# Fitting a minibinder to a strand of an aldolase/citrate lyase family protein

A binder that lies along the edge of a β-strand has two chemical problems to solve. It must supply hydrogen-bond partners for the backbone, and it must accommodate the mixture of greasy and charged side chains nearby. Here the strand belongs to an aldolase/citrate lyase family protein from Micrococcales, and the binder has 86 residues. All structures are computed, and every effect on binding is estimated from those models rather than measured.

Target sequence, possibly one domain of the protein: MAFCPADRPERYGKAAERADVVILDLEDAVAQDAKHQARQWVGESALDPARTLVRVNAADSPHFAEDLAMVRTSGYTKVMLPKAEDPRVLAELEGLRVYALIETARG

Starting binder: HLSKSIKKVLEKILETLPYIEDEFGIDGFKIVSASEPDKEPPAEGLRGYQITFEKPGSDIILIFNFIAEDSEKDDVEELLRILRRQ

Predicted structure:
Amino acid sequence: MAFCPADRPERYGKAAERADVVILDLEDAVAQDAKHQARQWVGESALDPARTLVRVNAADSPHFAEDLAMVRTSGYTKVMLPKAEDPRVLAELEGLRVYALIETARG
Amino acid sequence: HLSKSIKKVLEKILETLPYIEDEFGIDGFKIVSASEPDKEPPAEGLRGYQITFEKPGSDIILIFNFIAEDSEKDDVEELLRILRRQ
Repeated sequence: MAFCPADRPERYGKAAERADVVILDLEDAVAQDAKHQARQWVGESALDPARTLVRVNAADSPHFAEDLAMVRTSGYTKVMLPKAEDPRVLAELEGLRVYALIETARG
Repeated sequence: HLSKSIKKVLEKILETLPYIEDEFGIDGFKIVSASEPDKEPPAEGLRGYQITFEKPGSDIILIFNFIAEDSEKDDVEELLRILRRQ
């Protein structure tokens, strides 16, 4: 799997050529003020849905609802959800294949 | 037994799996991999670990990320032994 910053659409094609699975990352790799534009670029992109994941922002982020809406209107069907510690959020992703990341802090 | 930090990881996994199984009607997630992430270690003397659970036919894959000290390696191995018995 290879992470590709979603705010670098000029890199999407190369990432797809060089990796078996690409993760288009709207979360950690993208600054807050760039997330809206990056979301538009992901929604306009046409990578192979079978080999592409979209990492959306966490459910407690103000960007989550728009990220999810974009995925649902795109050809993409696989998402990575960071900080997926509340299982009720997973119900909002029904119909998608969800890679739920759960992090445990050191005490 | 397990260090405080690794015990927290076990407790988080044991709390989370049944809750998701009940919420979605999924019967029996199984551990499918345990590996260090591809990233560089977070700091000297620490290692990142990733434990993945799947149920065939489910659309949910659970990935637990945690950090352990090099000195906790035996505790991480015991954690995996416990989880594989589930």

The binder's third strand pairs with the target backbone from Val98 to Thr104. Its first helix lies alongside, reaching from target Gly107 to the nonpolar patch around target Pro87 and Leu90. Each round makes substitutions in the best design so far and is judged against it.

## The pairing strand and its ends

Round 1 changes Leu14 to Glu and Ile67 to Val, and predicted affinity is higher. Helix position 14 has no lasting contact with the target in either form. On the strand, the smaller Val67 keeps isoleucine's backbone hydrogen bond and packing with target Arg106, while binder Glu69 now also rests against that arginine. Trimming position 67 may let this end settle, though neither substitution is tested alone. Both are carried forward.

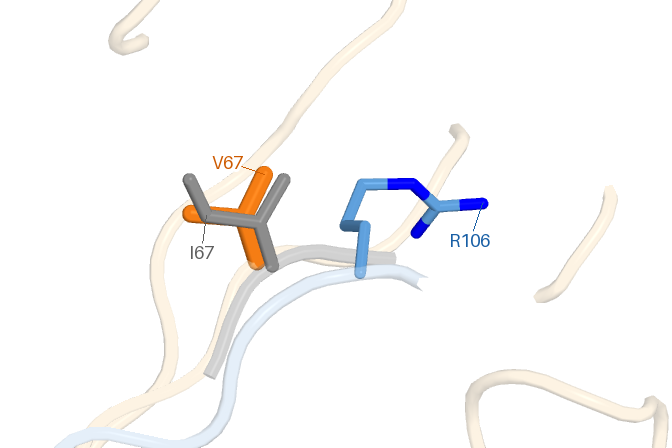
Ile67 to Val beside target Arg106, with the old side chain gray, the new one orange and target residues blue. These views use one predicted model apiece and draw its polar contacts as dashes; only those that persist from model to model count as bonds in the text.

In round 2, Lys12 to Tyr and Ile61 to Val are predicted to diminish binding. The helix tyrosine keeps lysine's contact with target Ile102 and adds Thr104. Val61 preserves the strand pairing and still meets target Tyr99, but no longer reaches Arg97. Binder Phe24 also loses target Ala91. Thinner packing may outweigh the added contacts, and the pair is dropped.

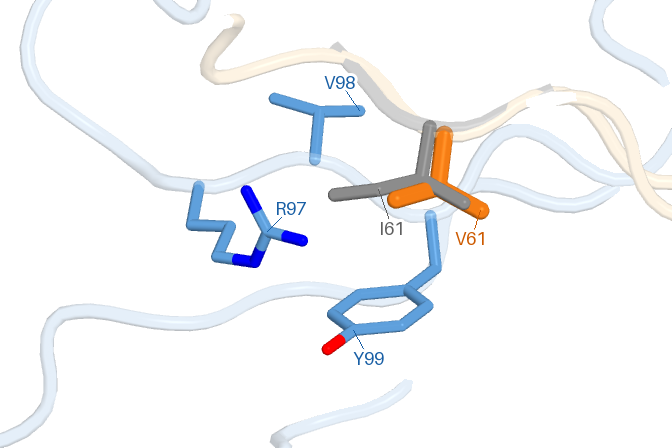
Ile61 to Val, with target Arg97, Val98 and Tyr99.

Round 3 tries Ser58 to Glu and Glu69 to Trp, leaving predicted affinity about the same. Loop position 58 bonds to target Arg97 through its backbone, which glutamate can do as well as serine. Trp69 gives up the salt bridge to target Arg106 and only grazes it, suggesting that this bridge is dispensable. Neither substitution is kept.

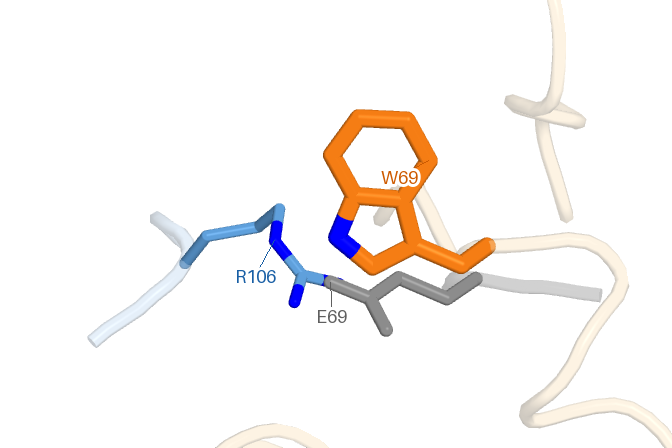
Glu69 to Trp near target Arg106.

With Ile60 to His and Ile63 to Tyr in round 4, predicted affinity is far lower. Ile60 normally leans on target Leu90, while Ile63 lies against target Tyr99 and Leu101 and pairs with the backbone of Ala100 and Ile102. The variant yields no reliable bound structure, so its contacts cannot be read. Larger, more polar rings may fit poorly where these branched hydrocarbons sit. Both isoleucines stay.

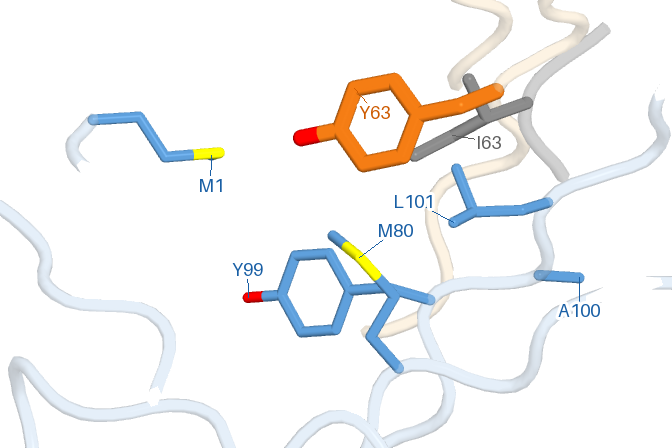
Ile63 to Tyr among target Met1, Met80, Tyr99, Ala100 and Leu101.

Round 5 makes two loop substitutions, Asp59 to Asn and Glu72 to His, which are predicted to diminish binding. Asn59 retains the backbone pairing with target Val98 and adds a hydrogen bond to the backbone of Leu96. His72, however, loses the salt bridge to target Arg106, and the binder's helix loses contacts with target Thr104, Arg106 and Gly107. The acid may help hold that end in place. The pair is set aside.

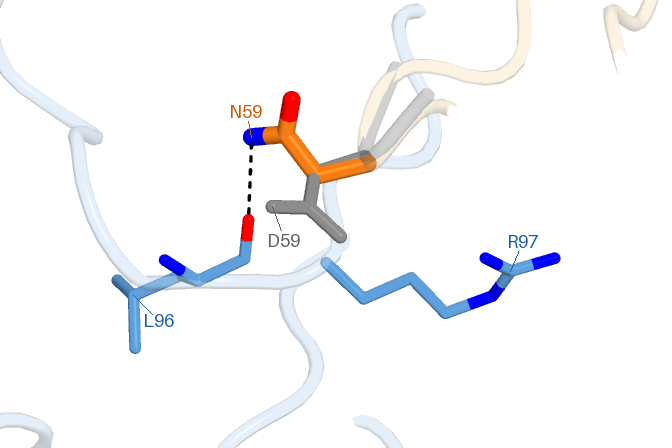
Asp59 to Asn beside target Leu96 and Arg97.

## The helix face

Round 6 combines Glu23 to Gln, Phe24 to Lys and Ala68 to Leu, and predicted affinity is lower. Gln23 comes just within reach of target Pro87 and Arg88, while Leu68 loses alanine's faint contact with target Arg106. The clearest change is at position 24, where phenylalanine covers target Leu90 and Ala91 but lysine finds no stable partner. A charged chain is probably a poor cover for this greasy patch. None is retained.

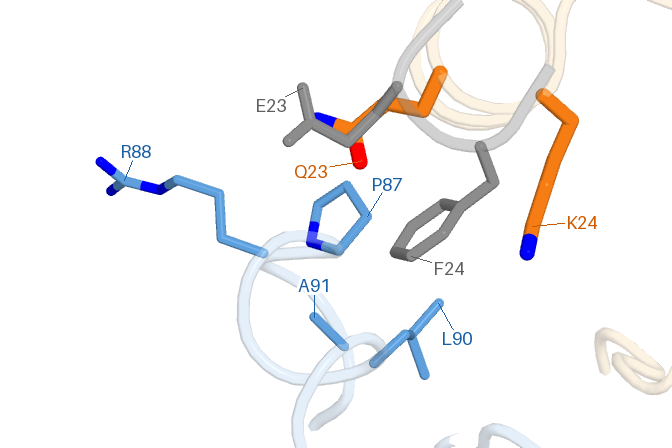
Phe24 to Lys and Glu23 to Gln, facing target Pro87, Arg88, Leu90 and Ala91.

Lys4 to Thr and Val9 to Asn, in round 7, also give lower predicted affinity. Position 4 stays clear of the target. Asn9 trades valine's packing against target Thr104 for hydrogen bonds to that residue and the backbone of Ala105, while binder Val67 loses its backbone bond to target Arg106. New hydrogen bonds need not pay off, since polar groups must shed water to form them. The pair is discarded.

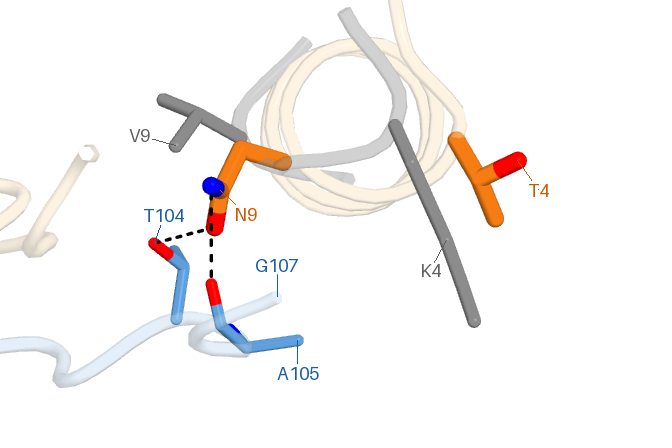
Val9 to Asn and Lys4 to Thr near target Thr104, Ala105 and Gly107.

Round 8 introduces Tyr19 to Lys, Ile20 to Tyr and Pro56 to Ala, a set predicted to boost binding. Where Ile20 meets only target Pro87, Tyr20 also reaches Leu90 and Ala100 and hydrogen-bonds to the backbone of Ala84. Lys19 keeps target Pro87 but releases Arg88, and binder Glu23 now lies against both. Loop position 56 remains outside the interface. Tyrosine's nonpolar ring and polar tip plausibly suit this site, although its contribution is not isolated. All three are carried forward.

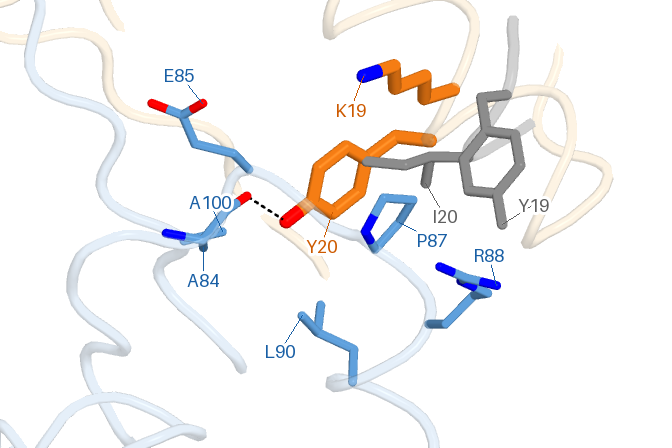
Ile20 to Tyr and Tyr19 to Lys, with target Ala84, Glu85, Pro87, Arg88, Leu90 and Ala100.

Predicted affinity hardly moves in round 9, with Lys8 to Met and Glu69 to Arg. Met8 loses lysine's hydrogen bond to the backbone of target Gly107 and merely brushes the area. Arg69 replaces a salt bridge with a positive charge near target Arg106, while binder Asn65 gains a hydrogen bond to target Glu103. As in round 3, position 69 seems tolerant. The best design so far is unchanged.

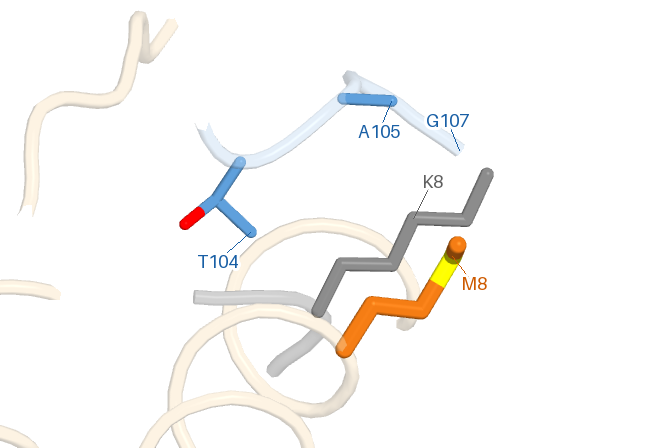
Lys8 to Met beside target Thr104, Ala105 and Gly107.

## Where strand and helix meet the target together

Round 10 changes Phe64 to His and Ala68 to Tyr, and predicted affinity is higher. His64 sits against target Ile102 as phenylalanine does, and Tyr68, like alanine, scarcely reaches target Arg106. These local contacts do not explain the gain. The visible shift is in the helix: binder Lys4 now meets target Gly107, and Lys8 meets target Thr104 and moves its hydrogen bond from the backbone of Gly107 to that of Ala105. Both substitutions join the best design so far.

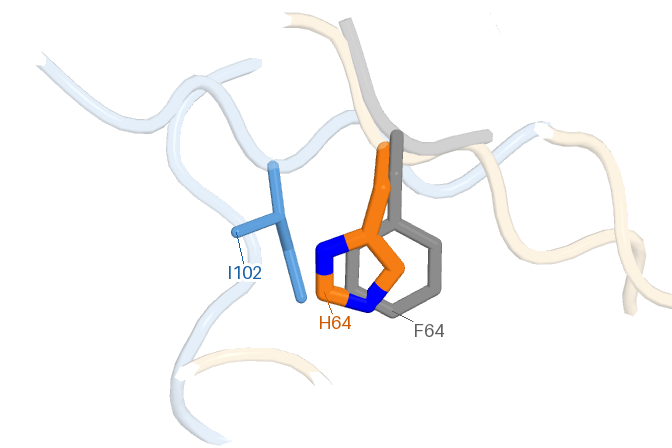
Phe64 to His against target Ile102.

In round 11, Phe24 to Tyr, Glu54 to Lys and Glu72 to Arg are predicted to diminish binding sharply. Tyr24 keeps its packing with target Pro87 and Leu90 and adds hydrogen bonds to the backbone of Pro87 and Ala91. But Lys54, on the second strand, brings a like charge near target Arg97, and Arg72 forfeits the salt bridge to target Arg106. The helix contacts gained in round 10 also vanish. The charge reversals are plausible causes, and all three substitutions are dropped.

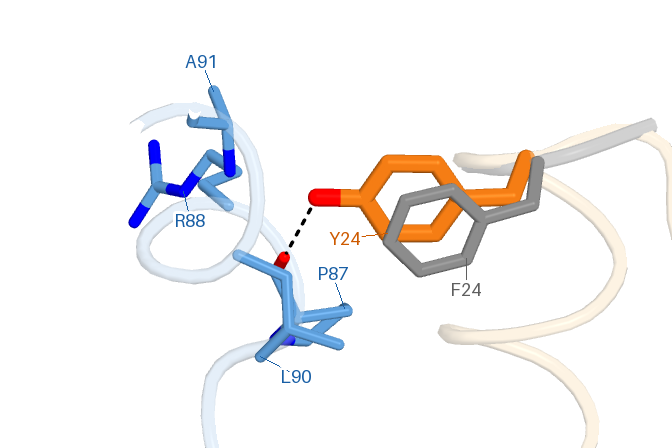
Phe24 to Tyr, with target Pro87, Arg88, Leu90 and Ala91.

Round 12 pairs Val9 to Ala with Ile60 to Gln, and predicted affinity falls steeply. Ala9 still touches target Thr104 and Gln60 still touches target Leu90, so the contacts alone do not account for it. Alanine offers less surface, and glutamine puts a polar amide against a hydrocarbon, so the quality of packing may suffer. Neither is adopted.

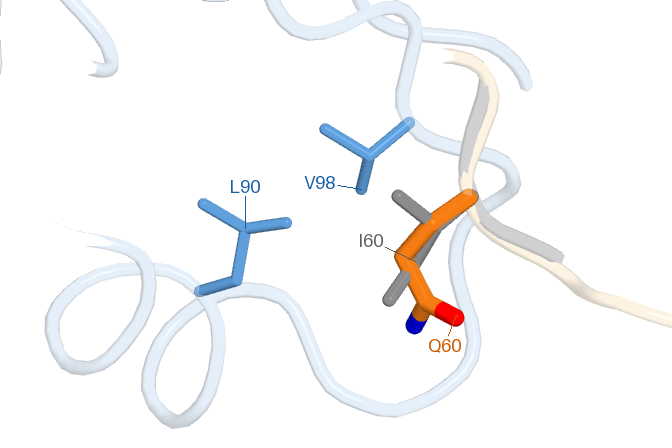
Ile60 to Gln beside target Leu90 and Val98.

Tyr20 to Ala and Phe24 to Leu, in round 13, likewise give much lower predicted affinity. The original helix rings together cover target Pro87 and Leu90, with Tyr20 also bonding to the Ala84 backbone. Without them, the model cannot place the binder with confidence. The smaller side chains probably leave too much of the patch uncovered, so both rings remain.

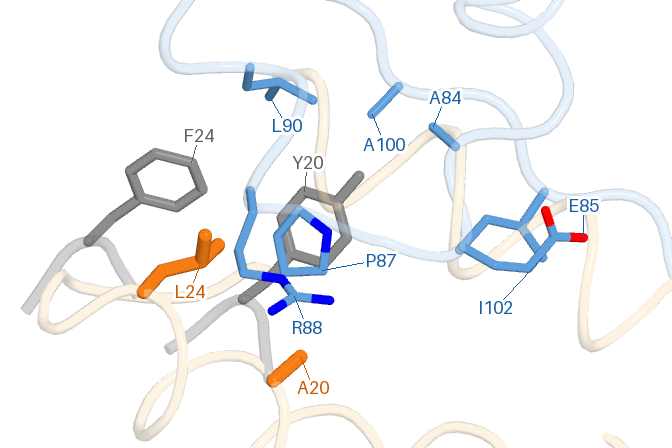
Tyr20 to Ala and Phe24 to Leu, laid onto the earlier design's pose near target Ala84, Pro87, Leu90 and Ala100.

Round 14 tests Ile63 to Tyr with His64 to Ser, and the predicted loss of binding is large. These strand positions normally contact target Tyr99, Leu101 and Ile102, but no trustworthy complex emerges for the variant. Tyr63 is shared with round 4, which casts suspicion on its bulk, though removing the ring at position 64 may also matter. The pair is discarded.

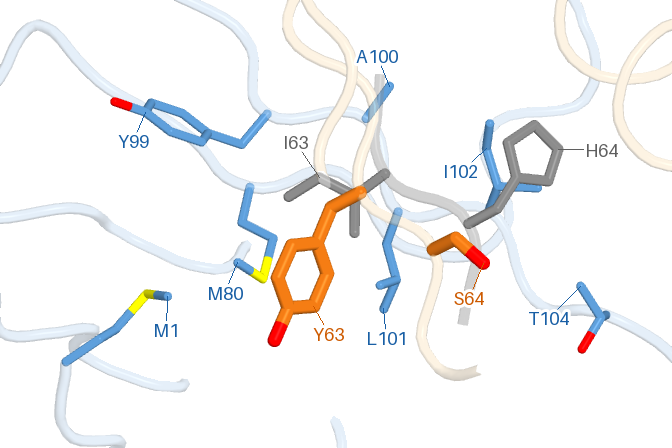
Ile63 to Tyr and His64 to Ser, with target Met1, Met80 and the strand around Tyr99, Leu101 and Ile102.

## Around target Arg106

Round 15 makes Ser5 to Lys and Val67 to Phe, and predicted affinity is lower. Lys5 loses serine's light contact with target Arg106 and Gly107. Phe67 loses both the packing and the backbone hydrogen bond to Arg106, and the helix contacts from round 10 disappear. Since isoleucine and valine both keep that bond, the ring may be too bulky here. Neither substitution is kept.

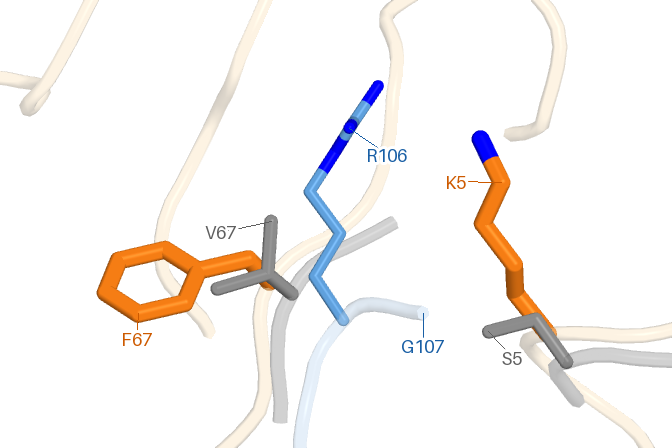
Val67 to Phe and Ser5 to Lys near target Arg106 and Gly107.

In round 16, Ser5 to Gln and His64 to Phe leave predicted affinity essentially unchanged. Gln5 rests more fully against target Arg106, and Phe64 keeps target Ile102. Meanwhile binder Lys4 loses target Gly107, and Leu62 loses target Ala100 and Ile102. Either ring seems acceptable at position 64, which cautions against crediting histidine alone for round 10. The pair is not carried forward.

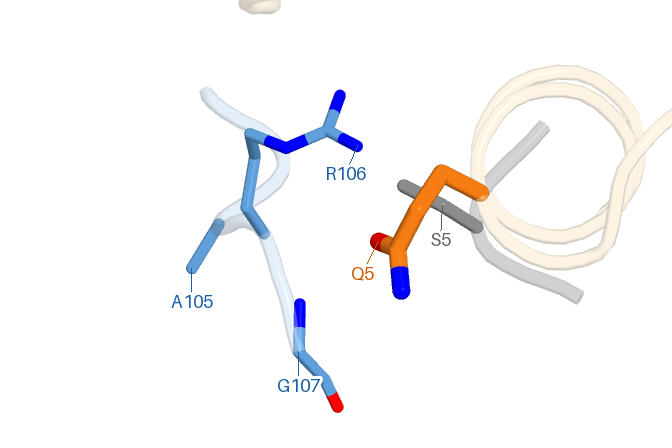
Ser5 to Gln beside target Ala105, Arg106 and Gly107.

## The whole interface

The overall best is the round 10 design, which carries Leu14 to Glu, Tyr19 to Lys, Ile20 to Tyr, Pro56 to Ala, Phe64 to His, Ile67 to Val and Ala68 to Tyr. Its predicted affinity is far higher than that of the starting binder, and its interface is modelled with confidence.

Final binder: HLSKSIKKVLEKIEETLPKYEDEFGIDGFKIVSASEPDKEPPAEGLRGYQITFEKAGSDIILIHNFVYEDSEKDDVEELLRILRRQ

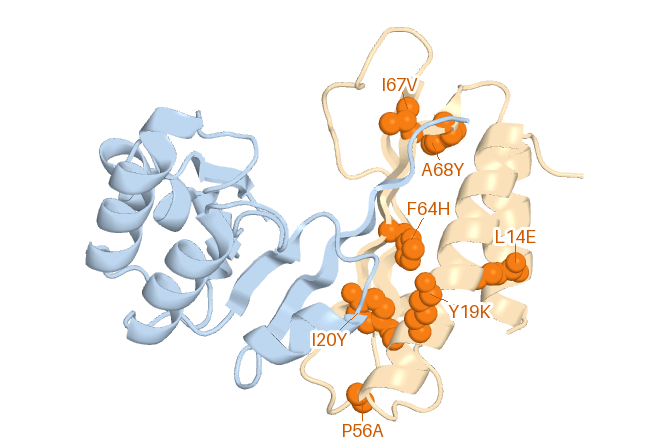
The final complex, with the target pale blue, the binder pale orange and side chains that differ from the start as orange spheres.

The predictions favor a binder strand that pairs with the target backbone through positions 59, 61, 63 and 65, with isoleucines at 60, 61 and 63 and a ring at 64 against target Ile102. On the helix, they favor Tyr20 and Phe24 over target Pro87 and Leu90, and Val9 against target Thr104. Near target Arg106, they favor a compact branched residue at 67 and an acid at 72, while position 69 appears permissive.

Because substitutions come in groups, the cautions are inferences. The models argue against polar replacements at 9 and 60, bulky rings at 63 and 67, shrinking the aromatic pair at 20 and 24, and positive charges at 54 and 72. Above all, they favor keeping the nonpolar packing intact, since added hydrogen bonds repeatedly fail to make up for losses elsewhere.